# Substitutions in a minibinder against TerB

The target is the tellurite resistance protein TerB from Cyanophyceae, or possibly one domain of it. Its site is mostly helical, with nonpolar side chains interspersed among charged ones. No binder here has been made or assayed; structures and outcomes alike are computed.

Target sequence: MVMFDAPCSLPRPIPITLSPAEAFAAITIVAISSDGYLADEEIDTITASLARMHLFRTNSTETMRCMYDKLFGIMRRDGITVLLQAAKESLPFELREAAFAVATDLVLADGMMTQDEQLFLNELCKILEIAKETASKIVEVMMIKSRG

Starting binder, 65 residues: MSEERLERILERLIKAHERAIEVLKNFPNSKSEAFQEVIDFLEKVVDYFAEMLAEVRRRRRRRSQ

The binder lays two helices across the site. Each round applies substitutions to the incumbent, the best design so far.

## Round 1: A20->M + R59->K

Binder A20, in helix 1, rests on target V102, while R59, in helix 2, sits near the like-charged target R52. The predicted verdict on this variant is destabilizing for binding, so the starting design stays.

The methionine adds target F24 and T28, and the lysine has no steady partner. Binder L42 loses target F24, suggesting that the extra bulk disturbs neighboring packing.

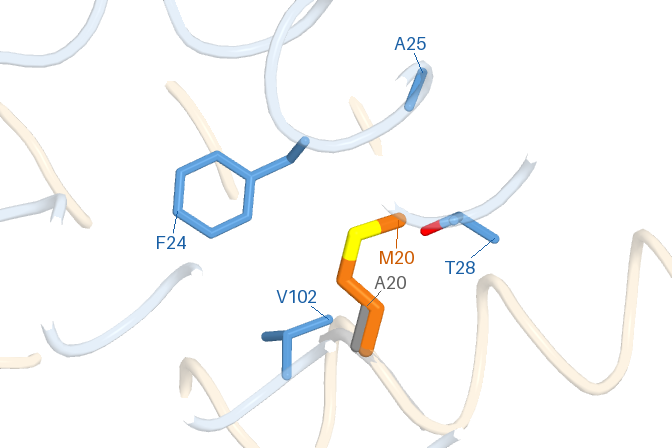
A20->M with target F24, T28 and V102; close-ups show old side chains gray, new ones orange and target residues blue. These views use one predicted model apiece and draw its polar contacts as dashes; only those that persist from model to model count as bonds in the text.

## Round 2: A34->Y + F35->H

In helix 2, binder A34 grazes target E94 and L95, and F35 lies against both and A98. As far as predicted binding goes, the pair is detrimental, and it is dropped.

The tyrosine covers target P92, E94 and L95, but the histidine keeps only L95. A smaller, more polar ring may suit this patch less well.

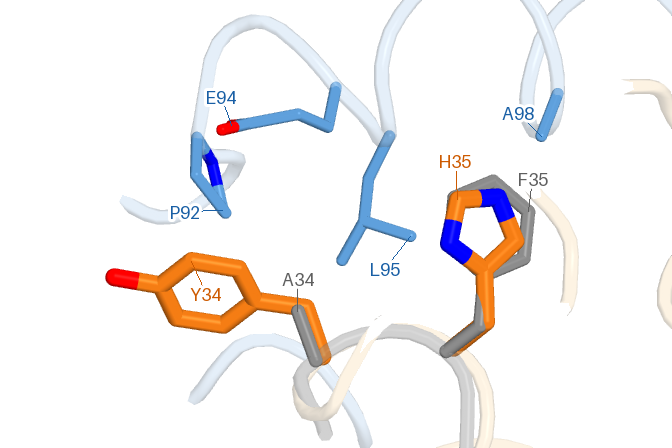
A34->Y + F35->H with target P92, E94, L95 and A98.

## Round 3: L10->V + V45->G

Binder L10, in helix 1, has no steady target partner; V45, in helix 2, meets target M64 and Y68. Computed against the incumbent, the outcome is positive for binding, and both substitutions carry forward.

The new valine also lacks a partner, and the glycine scarcely reaches M64 and Y68. Binder L13, however, gains target I29 and F72, while V38 loses target P20 and A21. Removing bulk may let the helices settle differently, though neither substitution is tried alone.

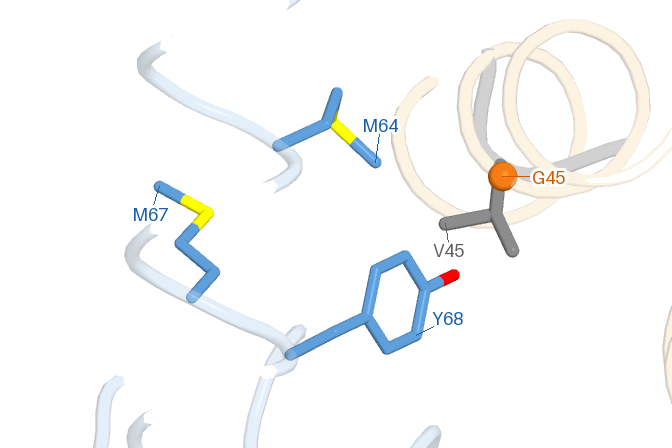
V45->G with target M64, M67 and Y68.

## Round 4: R12->I + F49->Y

Binder R12 lies against target I32 and hydrogen-bonds to its backbone; binder F49 contacts target Y68. The pair renders the binder neither more nor less potent in the prediction, so the incumbent stands.

The isoleucine trades the hydrogen bond for packing on target I32 and Y37, and the tyrosine keeps Y68. Nonpolar contact may compensate for the missing bond.

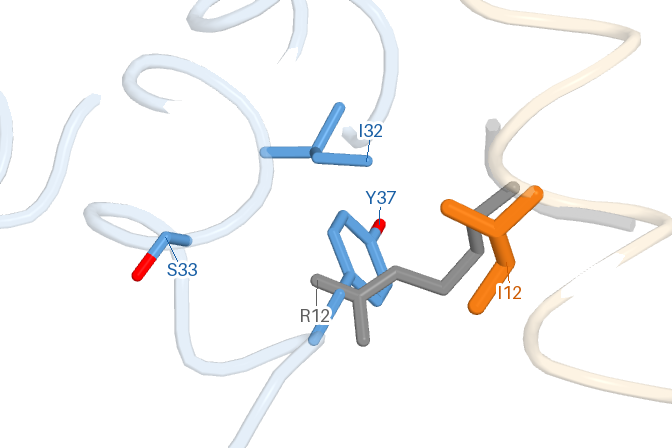
R12->I with target I32, S33 and Y37.

## Round 5: L13->W + Y48->N

Binder L13 nestles among target I29, I32 and F72. Binder Y48, in helix 2, spans target L50, T61, M64, R65 and Y68. The variant's modelled interaction loses much strength against the incumbent, and it is discarded.

The tryptophan adds target I46 and Y68, but binder H17 loses its packing against Y68. The short, polar asparagine only skims its surroundings. Crowding at 13, lost coverage at 48 or both could be responsible.

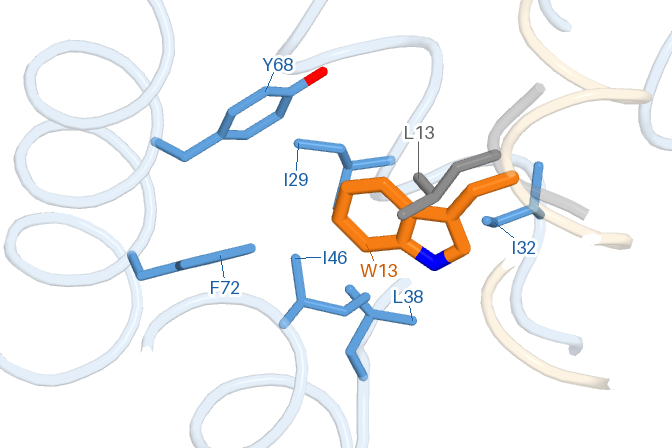
L13->W with target I29, I32, I46, Y68 and F72.

## Round 6: F27->Y + V38->I

Binder F27, in the loop between the helices, covers target E97, A98 and A101; V38, in helix 2, touches target F24 and L95. The predicted verdict is neutral for binding, and neither substitution is kept.

The tyrosine retains only A98, while the isoleucine adds target P20 and A21. Gain and loss may cancel.

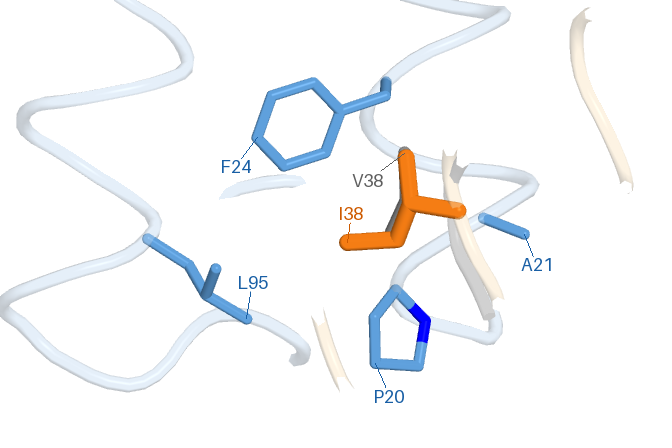
V38->I with target P20, A21, F24 and L95.

## Round 7: V10->I + A34->E

Binder V10 has no steady partner, and A34 brushes target E94 and L95. For predicted binding, the pair is neutral, leaving the incumbent in place.

The isoleucine just reaches target I46. The glutamate meets target P92 but approaches the like-charged E94. Both positions seem peripheral enough to tolerate these changes.

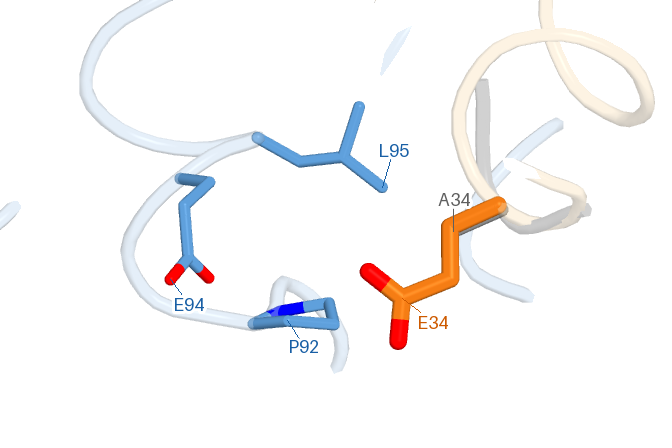
A34->E with target P92, E94 and L95.

## Round 8: I9->T + F35->Y

Binder I9, in helix 1, contacts target E42 and I46, and F35 covers target E94, L95 and A98. Computed against the incumbent, the outcome is flat for binding, so nothing carries forward.

The threonine keeps only I46. Unlike the earlier histidine, tyrosine preserves the phenylalanine's packing, and it also hydrogen-bonds to the backbone of E94. A large aromatic ring appears to suit position 35.

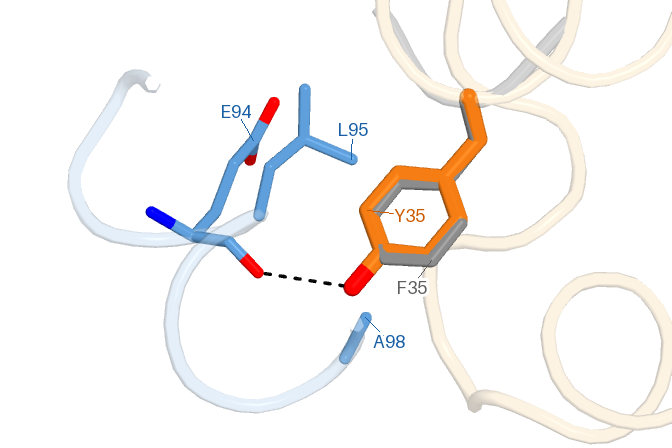
F35->Y with target E94, L95 and A98.

## Round 9: L24->K + Y48->E

Binder L24, in helix 1, leans on target F24, and Y48 stretches from target L50 to Y68. The pair renders the binder far less potent in the prediction and is rejected.

The lysine finds no steady partner, and the glutamate touches only target L50 and M53. Both put charge where nonpolar surfaces met, probably sacrificing packing and making water harder to shed.

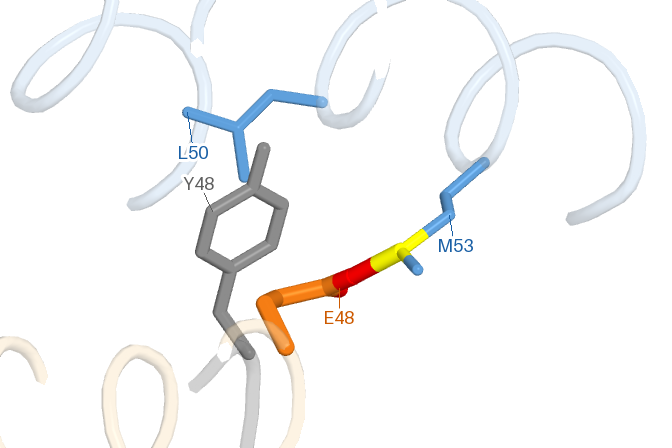
Y48->E with target L50 and M53, the old binder superimposed on the new pose.

## Round 10: R12->A + M52->Y

Binder R12 packs and hydrogen-bonds at target I32; M52, in helix 2, contacts target L50 and M53. The modelled interaction loses strength against the incumbent, which remains.

The alanine hardly touches I32, lacking the packing that isoleucine supplied in round 4. The tyrosine keeps L50 and M53 and hydrogen-bonds to target S49. The loss at 12 is a plausible cause, although the bulkier ring may contribute.

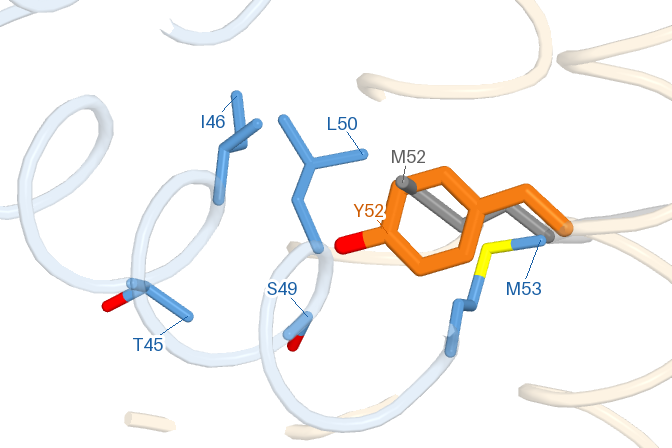
M52->Y with target S49, L50 and M53.

## Round 11: V38->R + L42->P

In helix 2, binder V38 touches target F24 and L95, and L42 touches target F24 and A25. The predicted verdict is strongly destabilizing for binding, and the variant is set aside.

The binder adopts a different pose, with the arginine by target R52 and the like-charged R57, and the proline on target A51. Arginine is a poor match for the original nonpolar patch and proline disrupts helices, so either could dislodge the binder.

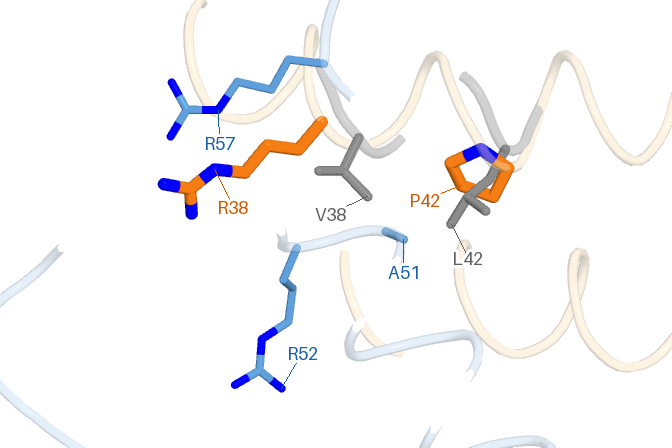
V38->R + L42->P with target A51, R52 and R57, the old binder superimposed on the new pose.

## Round 12: H17->R + F27->M

Binder H17, in helix 1, packs against and hydrogen-bonds to target Y68; F27 covers target E97, A98 and A101. As far as predicted binding goes, the pair is highly detrimental, and the incumbent holds.

The arginine has no steady partner, and the methionine keeps only A98. Tyrosine at 27 similarly kept only A98 in a neutral round, so suspicion falls more on losing the histidine.

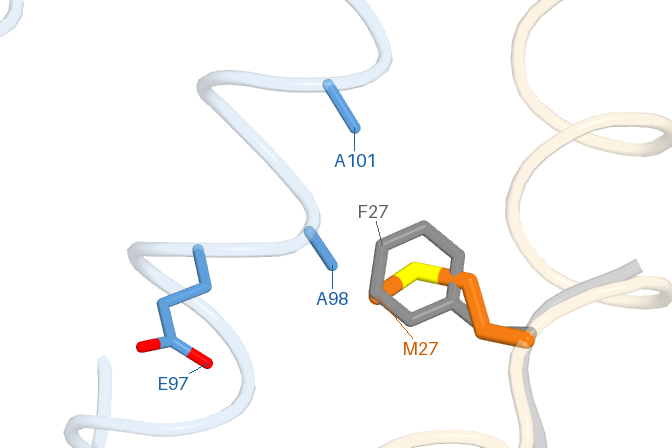
F27->M with target E97, A98 and A101.

## Round 13: I9->Y + R19->Y

Binder I9 meets target E42 and I46. Binder R19, also in helix 1, forms a salt bridge with target D105 and lies along L106 and A109. The computed outcome is flat for binding, and neither substitution is retained.

Tyrosine 9 contacts target I32, L38 and I46, while tyrosine 19 keeps only L106. Either the salt bridge contributes little or the new packing offsets its loss.

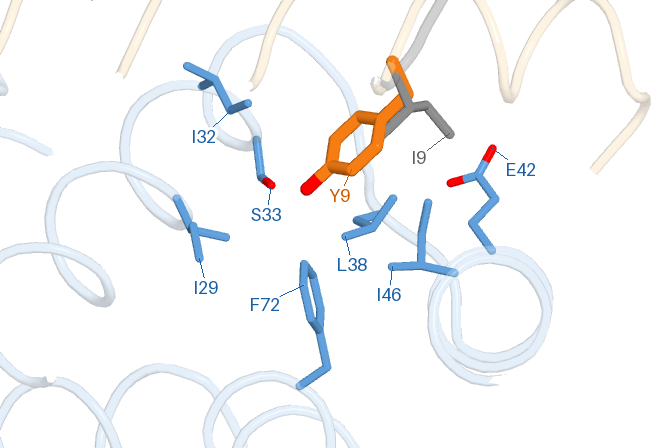
I9->Y with target I32, L38, E42 and I46.

## Round 14: A16->G + Y48->L

Binder A16, in helix 1, touches target L106; Y48 spans target L50, T61, M64, R65 and Y68. The pair renders the binder more potent in the prediction, and this variant becomes the incumbent.

The glycine makes only glancing contact. The leucine keeps M64, R65 and Y68 and gains target M53, while binder S32 acquires a hydrogen bond to target E94. Unlike asparagine or glutamate, leucine offers a nonpolar surface to these methionines, a likely advantage, though the glycine may share the credit.

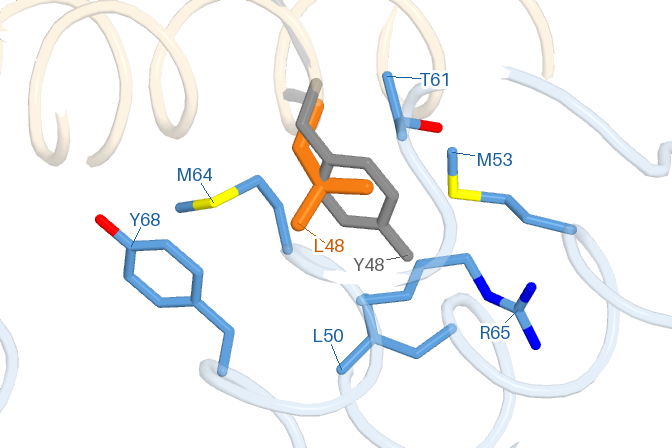
Y48->L with target L50, M53, T61, M64, R65 and Y68.

## Round 15: V23->I + K44->G

Binder V23, in helix 1, contacts target A101, V102 and D105; K44, in helix 2, rests on target M64. The modelled interaction keeps the strength of the incumbent, which is not replaced.

The isoleucine retains V102 and D105, and the glycine all but gives up M64. The lysine's contact seems dispensable.

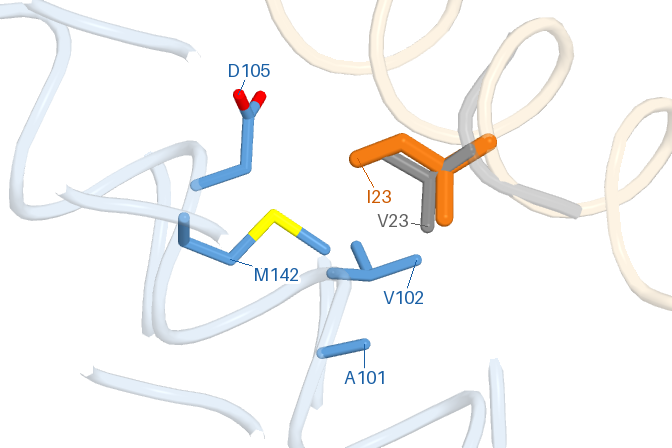
V23->I with target A101, V102 and D105.

## Round 16: L48->D + M52->I

Binder L48 sits against target M53, M64, R65 and Y68, and M52 against target S49, L50 and M53. The predicted verdict is destabilizing for binding, so both substitutions are dropped.

The aspartate keeps only M64, and the isoleucine only M53. Shorter reach at both positions, with charge at 48, probably leaves this patch poorly covered.

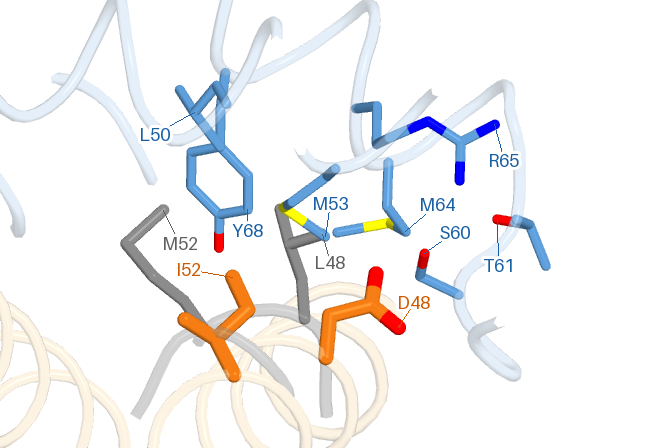
L48->D + M52->I with target L50, M53, M64, R65 and Y68.

## The resulting design

The best design comes from round 14 and carries L10->V + A16->G + V45->G + Y48->L. It is predicted to bind better than the start, with a confidently modelled interface.

Final binder: MSEERLERIVERLIKGHERAIEVLKNFPNSKSEAFQEVIDFLEKGVDLFAEMLAEVRRRRRRRSQ

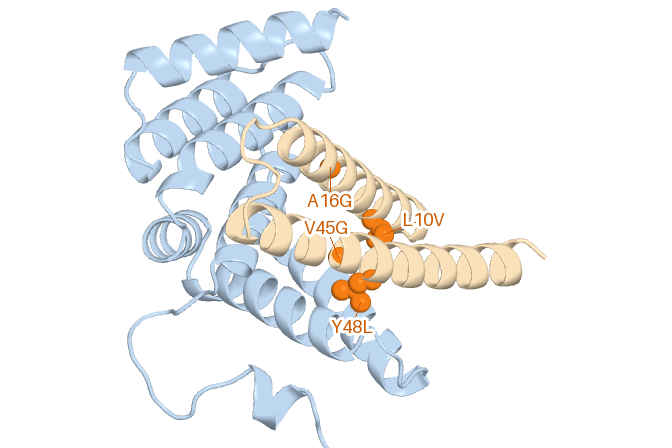
The final complex, with the target pale blue, the binder pale orange and side chains that differ from the start as orange spheres.

## What the target wants

Because substitutions come in pairs, single-position preferences are inferences. Along helix 1, the predictions favor a side chain long enough to pack on target I32 at binder position 12, leucine at 13 beside target F72, histidine at 17 against target Y68, and leucine at 24 on target F24. Small residues suit 16 and 20.

Along helix 2, they favor phenylalanine or tyrosine at 35 over target L95 and A98, and aliphatic residues at 38 and 42 against target F24. Glycine at 45, leucine at 48 and methionine at 52 suit the region around target M53, M64 and Y68. Binder positions 9, 10 and 44 appear permissive.

The predictions disfavor short polar or acidic residues at 48, charge at 17, 24 or 38, proline at 42, and added bulk at 13 or 20. They favor well-fitted nonpolar packing over side chains that merely touch more of the target.